Side-chain replacements in a minibinder for gamma-glutamylcyclotransferase

The site on this gamma-glutamylcyclotransferase, from a Saprospiraceae bacterium, mixes aromatic rings with polar and positively charged groups across strands, loops and helices. A binder has to cover the greasy surfaces without leaving polar groups stripped of water and unpaired. All structures and binding outcomes here come from computation, not measurement.

Target sequence: MIPRSLEALIPETLFVYGTLRLEYTNEAAQRIRAECVYIGQGLIHGKLLDLGNYPGAIFSNEKASWIYGQCFRLPPSSGPLLQFLDDYEGDEYRREVYEVSCWHGRILVMSYHLKKLRDAPVIQHGDWYTYQTRRDSKKLS

Starting binder, 74 residues: LDLDELLLFLFGGDYKPEEAAKEVVKTHPNLTYEEIKERAEEFLEMVKGYNPDAKEIIEEFLKYAKEAKEKLSQ

Predicted structure:
């Protein structure tokens, strides 16, 4: 018995900016593609940190930088998927509601942010996949 | 969407330079071509280190932005 206003505060869209993006083949990313509908690119203000094998976002209203990501419309019964993703992201991240700029306007989404700022390199252009690809090509031995 | 957001979508691959240029001009009719160009070149500088196609994408975007501005000034 949830009031209609509370349902309106729970977005039907997930924003992913890291290893859950379309370019990745891990189990969680594949499950998102299987159960959700890709609806387009999105932008949120904030800092994107290089944590090694995955990124972390600190979202903010500060306009200094953007984080690039991808928006997926969740299935009608999204609880099992969201629980799986919460487990995948672990204790370092929290899922909260944010406003995303996308091609057809601004929408509310859920996304995972890093709970604590870390002393880690900042990805200036906000695009984890392009950053990781360039970084890892330089590490080839 | 503001100019910066439309320019950022340009590099994501979902939208072609012509589509982005038309949208910028349609939604920001008061921006001059010179203002659009200046900001687009700032974005090129920001992304060229990680997007090898960035120069071509921006050049194509600006071609269509100029064409779209010329049609508006009719």
């Amino acid at each position: 018995m949830i009031p209609r206003s509370l349902e309106a505060l729970i977005p039907e869209t997930l924003f992913v900016y890291g290893t859950l993006r379309l370019e990745y083949t891990n189990e969680a990313a594949q499950r998102i593609r299987a159960e959700c509908v890709y609806i387009g690119q999105g932008l949120i203000h904030g800092k994107l940190l290089d944590l090694g094998n995955y990124p972390g976002a600190i979202f903010s209203n500060e306009k200094a930088s953007w984080i690039y990501g991808q928006c997926f419309r969740l299935p009608p019964s999204s609880g099992p998927l969201l629980q799986f993703l919460d487990d995948y992201e672990g204790d370092e991240y929290r899922r909260e509601v944010y406003e995303v700029s996308c091609w057809h306007g601004r929408i509310l989404v859920m996304s995972y942010h890093l709970k604590k700022l870390r002393d880690a390199p900042v990805i200036q252009h906000g695009d984890w996949y392009t950053y990781q690809t360039r970084r890892d090509s330089k590490k080839l031995s | 969407l503001d100019l910066d957001e439309l320019l950022l979508f340009l590099f994501g691959g979902d939208y072609k330079p012509e589509e982005a240029a038309k949208e910028v001009v349609k939604t920001h009719p008061n921006l001059t071509y010179e203002e659009i160009k200046e900001r687009a070149e700032e974005f090129l500088e920001m992304v060229k280190g990680y997007n090898p196609d960035a120069k071509e994408i921006i050049e194509e975007f600006l071609k269509y932005a100029k064409e779209a501005k010329e049609k508006l000034s009719q």

The start has no reliably modelled position on the target. It serves as the running best until a variant displaces it. Replacements always refer to the binder.

The first variant changes phenylalanine 9 to isoleucine, tyrosine 15 to phenylalanine and tyrosine 50 to methionine, and the predicted hold on the target is looser. The sites lie in helix 1, the following loop and helix 3. Two rings and two hydroxyls go, but neither design docks convincingly, so contacts cannot explain the loss.

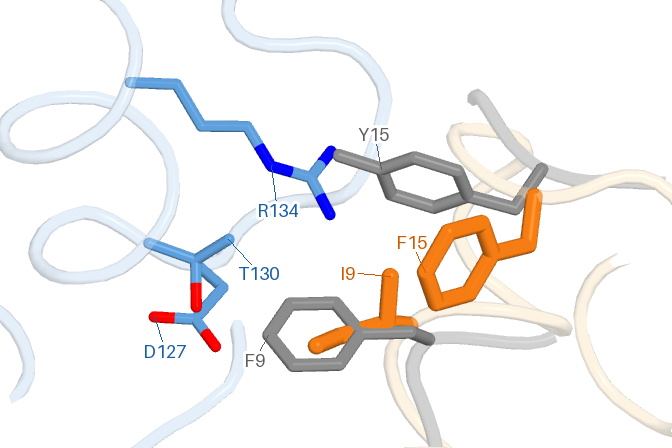
Phenylalanine 9 to isoleucine and tyrosine 15 to phenylalanine, old binder overlaid on the new pose, with old side chains gray, new ones orange and target Asp127, Thr130 and Arg134 blue. Each close-up shows one of several predicted models, with close polar atoms joined by dashes; the description keeps to bonds found in a majority of the models.

Changing leucine 6 to phenylalanine, aspartate 14 to glycine and arginine 39 to glutamine probably leaves the binder binding less tightly, by prediction. Helix 1 gains a ring, while the loop and helix 3 each lose a charge. The placement stays uncertain.

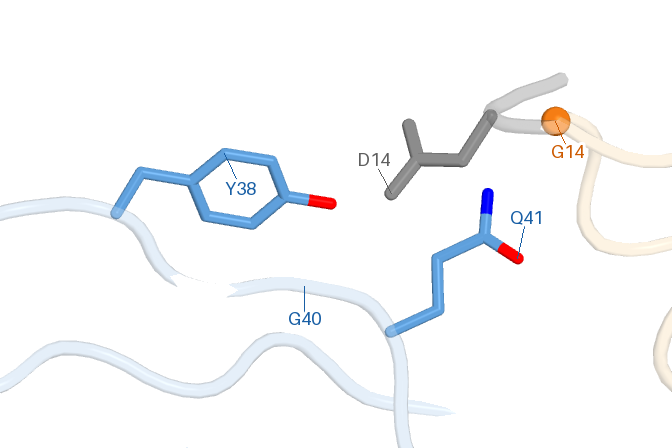
Aspartate 14 to glycine, with target Tyr38, Gly40 and Gln41.

Leucine 1 to asparagine, glutamate 5 to aspartate and aspartate 14 to glutamine may make the binder less potent in the model. The N-terminus turns polar, a helix 1 acid shortens and position 14 becomes longer and neutral, with no dependable contacts to interpret.

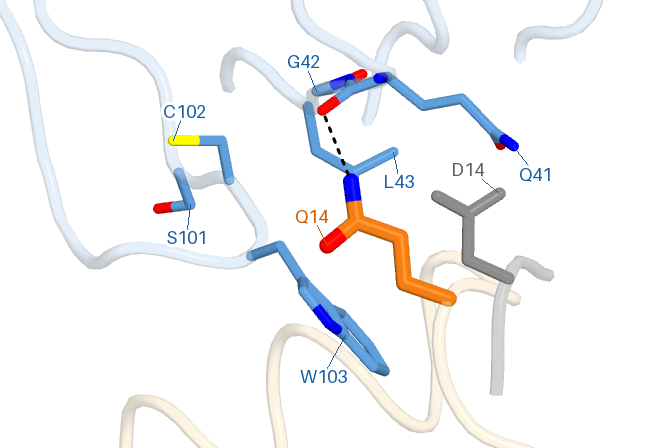
Aspartate 14 to glutamine, old binder overlaid on the new pose, with target Gln41, Leu43 and Trp103.

Aspartate 4 to asparagine with phenylalanine 9 to tyrosine loosens the predicted hold. Helix 1 loses a charge and gains a hydroxyl, and the binder still finds no clear seat.

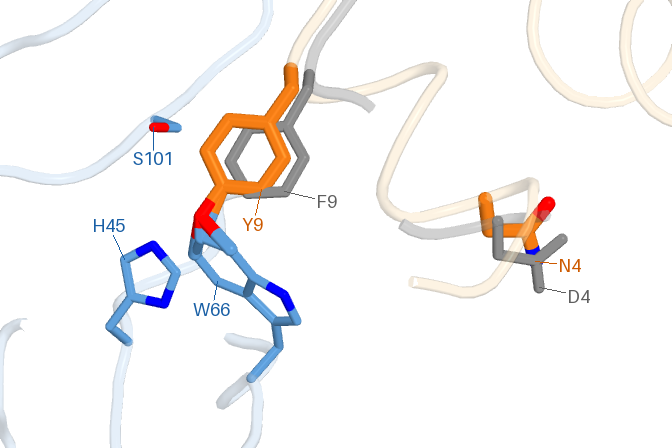
Aspartate 4 to asparagine and phenylalanine 9 to tyrosine, old binder overlaid on the new pose, with target His45, Trp66 and Ser101.

With aspartate 4 to valine, phenylalanine 9 to histidine and tyrosine 50 to alanine, the binder is expected to bind less tightly. Position 4 becomes greasier, ring 9 more polar and ring 50 disappears. The docking is again too doubtful to supply a reason.

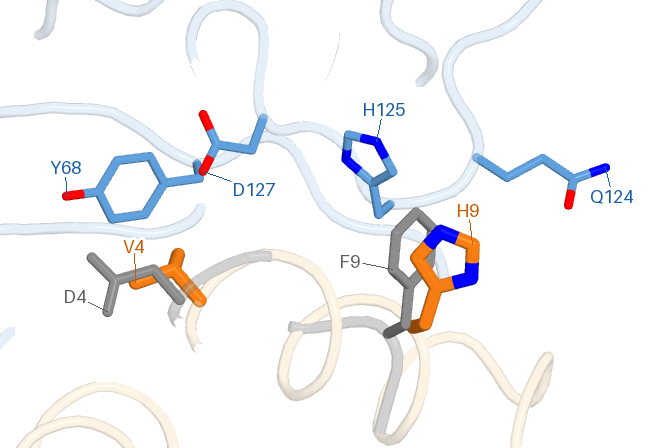
Aspartate 4 to valine and phenylalanine 9 to histidine, old binder overlaid on the new pose, with target Tyr68, Gln124 and His125.

Aspartate 14 to glutamate and tyrosine 15 to isoleucine raise the predicted potency, and a defined pose appears. In the binder's loop, Glu14 hydrogen-bonds to target Tyr38 and lies against Tyr38 and Gln41, while Ile15 rests on target Trp103. The extra methylene plausibly gives the acid the reach it needs, and isoleucine offers the indole a nonpolar face, though their shares cannot be separated. This variant becomes the running best.

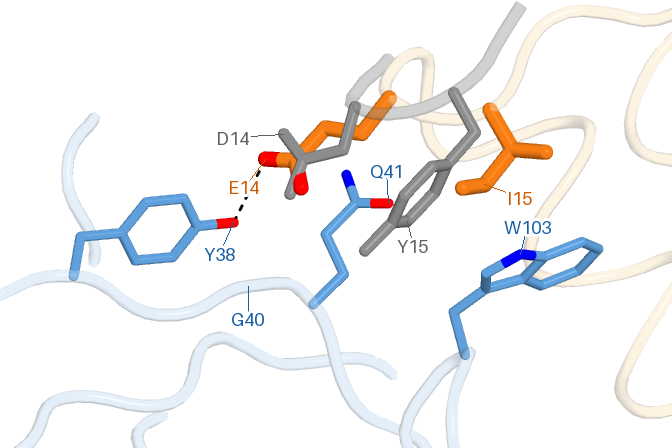
Aspartate 14 to glutamate and tyrosine 15 to isoleucine, with target Tyr38, Gln41 and Trp103.

Aspartate 4 to leucine, glutamate 14 to glycine and histidine 28 to phenylalanine leave the computed hold far looser, and the pose dissolves. Asp4 and the loop residue His28 had no persistent contacts, so suspicion falls on glycine, which has no side chain to offer target Tyr38.

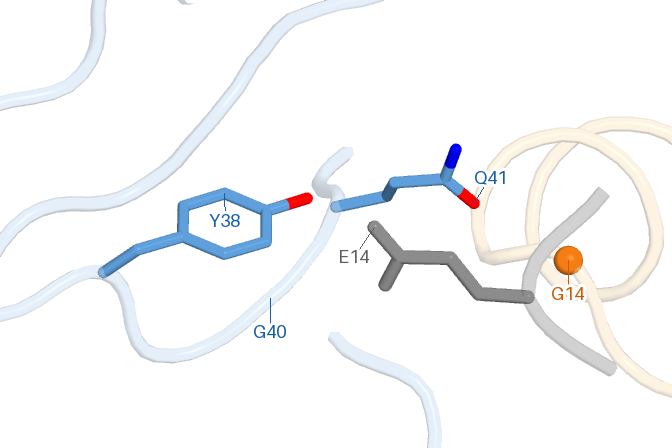
Glutamate 14 to glycine, overlaid on the earlier pose, with target Tyr38, Gly40 and Gln41.

Leucine 6 to isoleucine, leucine 8 to methionine and glycine 49 to glutamate give tighter predicted binding. In helix 1, Ile6 still meets target Trp103, and Met8 still covers target Leu43 and Trp66. In helix 3, Glu49 keeps glycine's backbone hydrogen bond to target Arg134, now leans on that residue and forms salt bridges with it and Lys138. This charge pairing is the most visible candidate for the gain, although it is not isolated. All three replacements carry forward.

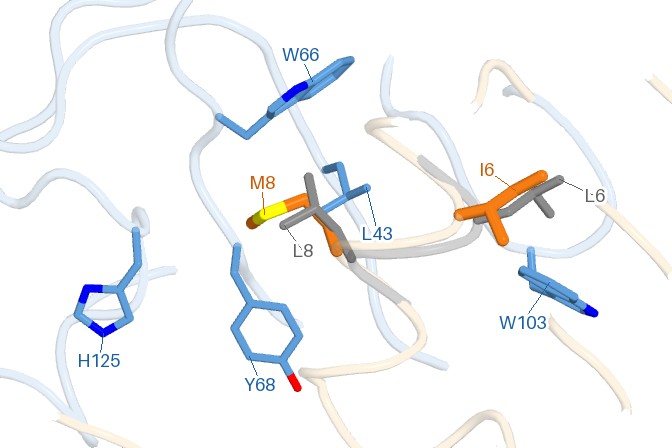
Leucine 6 to isoleucine and leucine 8 to methionine, with target Leu43, Trp66 and Trp103.

Leucine 1 to glutamine, glutamate 14 to aspartate and glutamate 23 to isoleucine make the binder much less potent in the model, with no trustworthy pose. Leu1 and, in helix 2, Glu23 both lay on target Trp103. Glu14 bonded to target Tyr38 and the Gln41 backbone, which the shorter acid may not reach. Any of the three could matter.

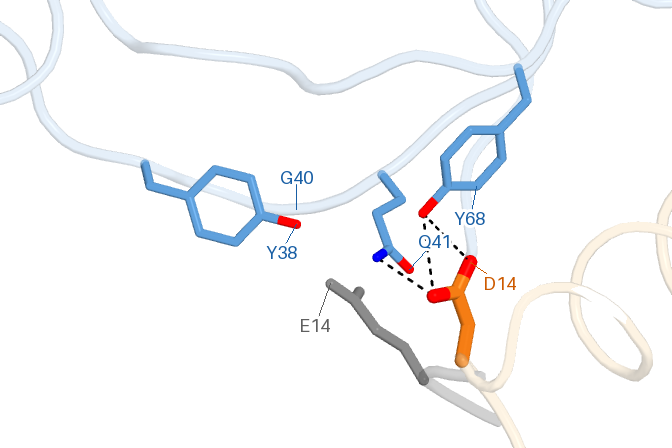
Glutamate 14 to aspartate, with target Tyr38, Gln41 and Tyr68.

Aspartate 4 to tyrosine and glutamate 14 to leucine greatly loosen the predicted hold. Tyr4 touches target Trp66 as aspartate did. Leu14 cannot hydrogen-bond through its side chain, and sits against target Trp103 instead of Tyr38 and Gln41. Binder Met8 also leaves Trp66, and binder Glu19 loses its hydrogen bond and packing with Trp103, suggesting that the disturbance spreads.

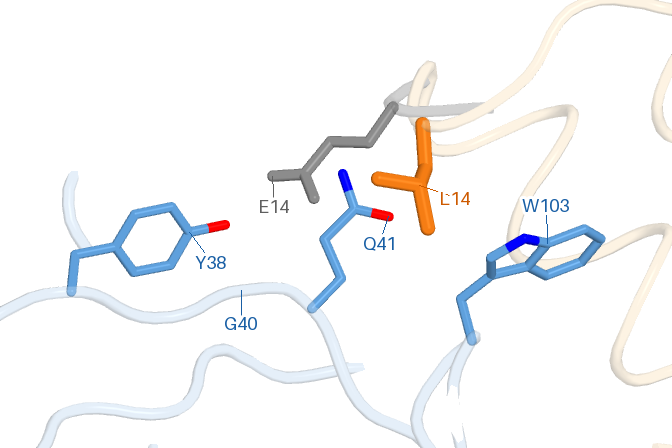
Glutamate 14 to leucine, with target Tyr38, Gln41 and Trp103.

After glutamate 14 to aspartate and isoleucine 15 to methionine, the binder is expected to bind far less tightly. The loop's contacts with target Tyr38, Gln41 and Trp103 give way to an uncertain placement. Aspartate keeps the charge, so length seems to matter, though the more flexible methionine may contribute.

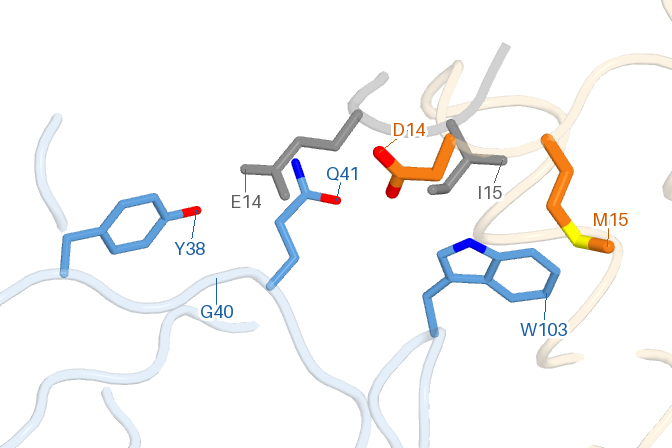
Glutamate 14 to aspartate and isoleucine 15 to methionine, with target Tyr38, Gln41 and Trp103.

Leucine 1 to methionine and aspartate 2 to serine increase the modelled potency. At the N-terminus, Met1 takes over leucine's place on target Trp103, while Ser2 gives up aspartate's glancing contact with target Trp66. These small differences do not explain the gain. Both replacements enter the running best.

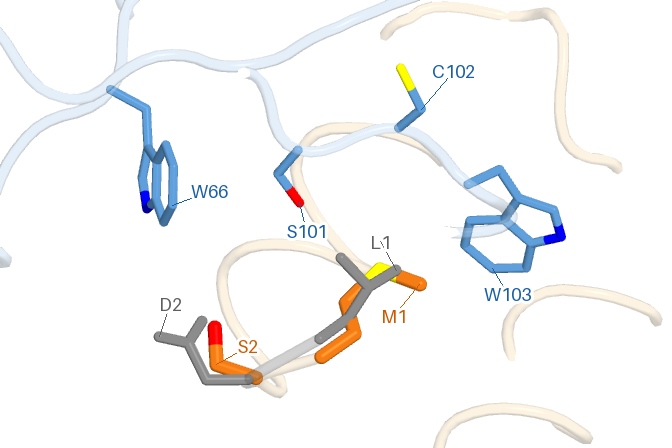
Leucine 1 to methionine and aspartate 2 to serine, with target Trp66, Ser101 and Trp103.

Isoleucine 15 to tyrosine, lysine 22 to glutamate and aspartate 53 to asparagine leave the predicted hold much looser and the pose unresolved. Only Ile15 had a steady partner, target Trp103, and the other sites lie in helices 2 and 4. The bulkier tyrosine may fit poorly there, which would agree with the unsettled start.

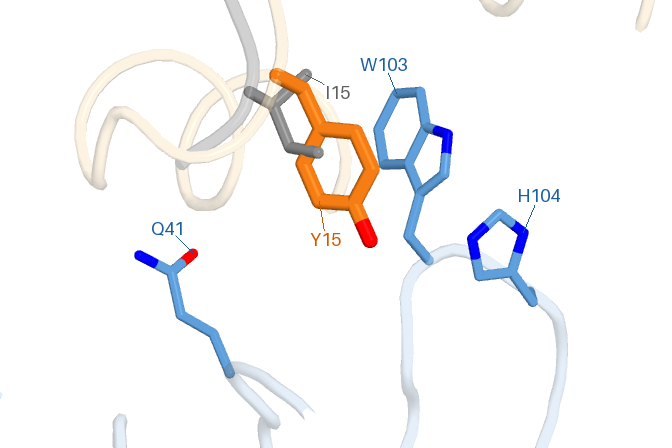
Isoleucine 15 to tyrosine, with target Gln41, Trp103 and His104.

Glycine 13 to tyrosine with tyrosine 50 to serine is predicted to bind far less tightly. Gly13 brushed target Gln41, whereas Tyr13 finds no lasting partner. Tyr50 covered target His125, Thr130, Tyr131 and Arg134, but Ser50 only grazes Thr130, and binder Glu49 loses its salt bridge to Arg134. Lost packing could be responsible, as could a loop that needs glycine's flexibility.

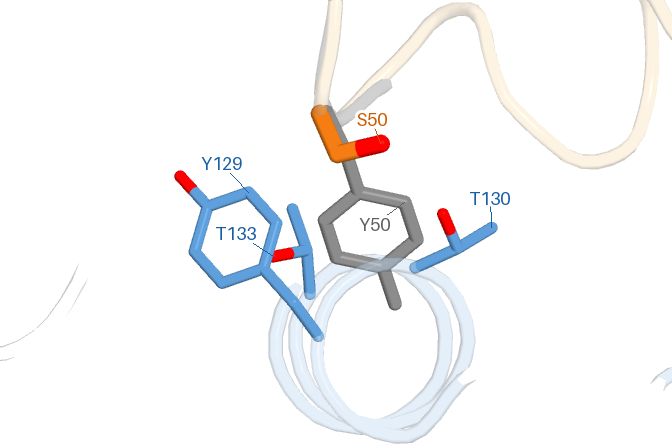
Tyrosine 50 to serine, old binder overlaid on the new pose, with target Tyr129, Thr130 and Thr133.

Threonine 27 to serine, valine 47 to lysine and isoleucine 58 to leucine lower the computed potency. Positions 27 and 58, in helices 2 and 4, stay clear of the target, and Lys47 skims target His125 as valine did. Binder Gly12 loses its backbone hydrogen bond to target Gln41, but the contacts reveal no clear cause.

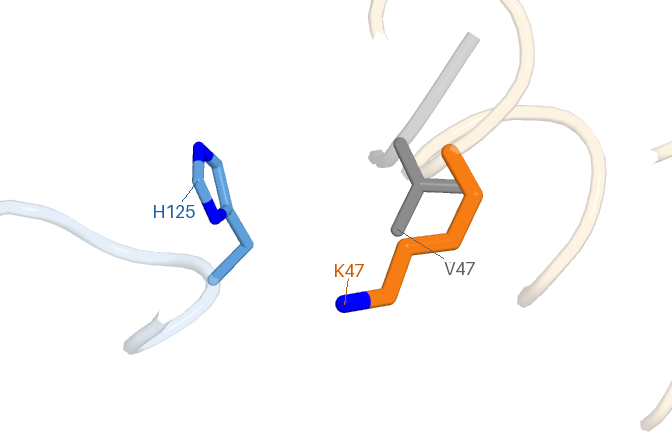
Valine 47 to lysine, with target His125.

Methionine 8 to glutamate, phenylalanine 9 to tyrosine and glutamate 14 to asparagine sharply loosen the predicted hold, and no reliable pose remains. Charge arrives where Met8 covered target Leu43 and Trp66. A hydroxyl is added where Phe9 nestled among target Gln41, Leu43, Cys102 and Trp103, and the shorter Asn14 may miss target Tyr38. Each is a plausible cost.

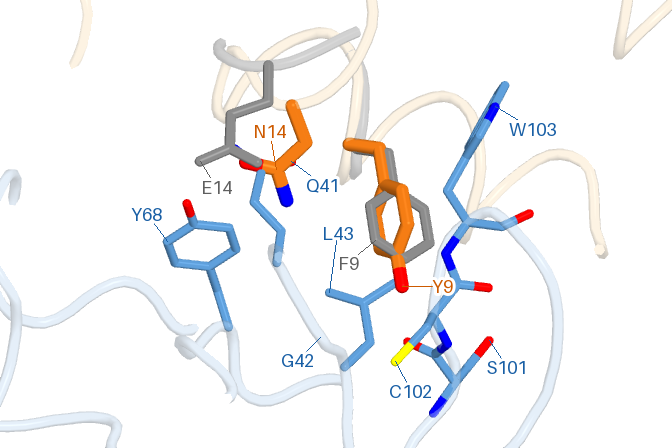
Phenylalanine 9 to tyrosine and glutamate 14 to asparagine, overlaid on the earlier pose, with target Gln41, Leu43 and Trp103.

With aspartate 4 to valine, glutamate 19 to threonine and tyrosine 50 to serine, the binder is expected to bind more tightly. Val4 grazes target Trp66 as before, and Thr19 in helix 2 gives up the hydrogen bond and most of the packing with target Trp103. Ser50 leaves target Tyr131 and Arg134 but stays against His125 and Thr130, and hydrogen-bonds to His125. Binder Met46 and Val47 settle onto target Gln124 and His125 respectively, and the binder's backbone bond to target Gln41 passes from Gly12 to Phe9. Binder Glu5 loses a salt bridge to target Arg106, and Glu49 its packing on Arg134.

The smaller residue may let helix 3 reseat. However, Ser50 fared badly alongside Tyr13, so its value appears to depend on its companions. All three replacements are kept.

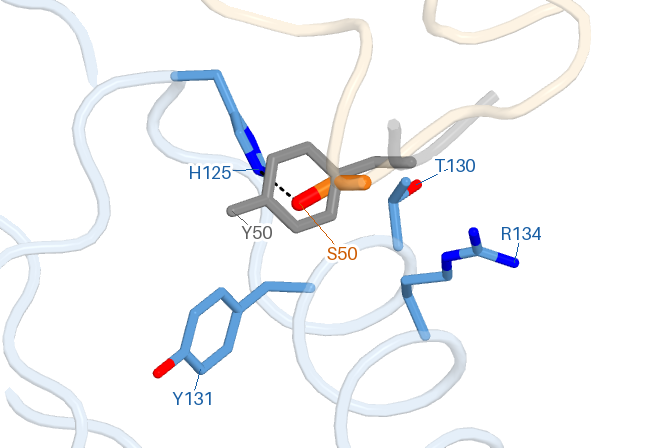
Tyrosine 50 to serine, with target His125, Thr130, Tyr131 and Arg134.

This last variant is the overall best, with a confidently modelled interface and far better predicted binding than the start.

Final binder: MSLVEILMFLFGGEIKPETAAKEVVKTHPNLTYEEIKERAEEFLEMVKESNPDAKEIIEEFLKYAKEAKEKLSQ

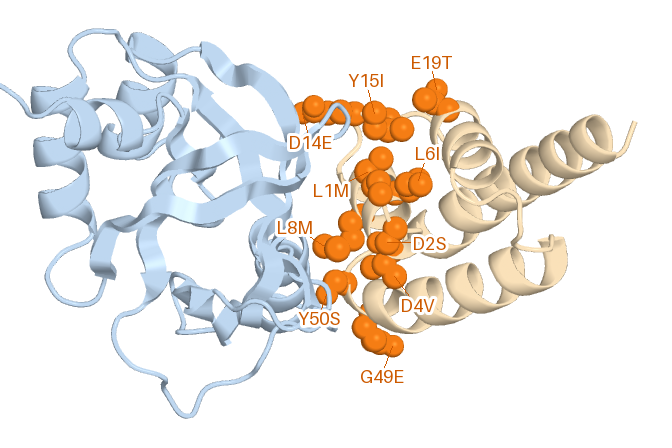
The final complex, target pale blue and binder pale orange, with side chains that differ from the start as orange spheres.

For this target, the predictions favor glutamate at binder position 14, hydrogen-bonded to target Tyr38 and lying along Gln41. They favor nonpolar cover for target Trp103 from binder Met1, Ile6, Phe9 and Ile15, joined by Glu23. Binder Met8 covers target Leu43 and Trp66, as does Glu5, which also hydrogen-bonds to target Ser101. On helix 3, they favor an acid at 49 facing target Arg134 and Lys138, and nonpolar Met46 and Val47 against target His125. Position 50 can take a ring or, in the right setting, a small hydroxyl.

They disfavor shortening Glu14 or making it greasy, since every variant that replaced it fared far worse. More tentatively, they disfavor charge at 8, a more polar ring at 9, and tyrosine at 13 or 15. No replacement is tested alone, so each preference remains an inference.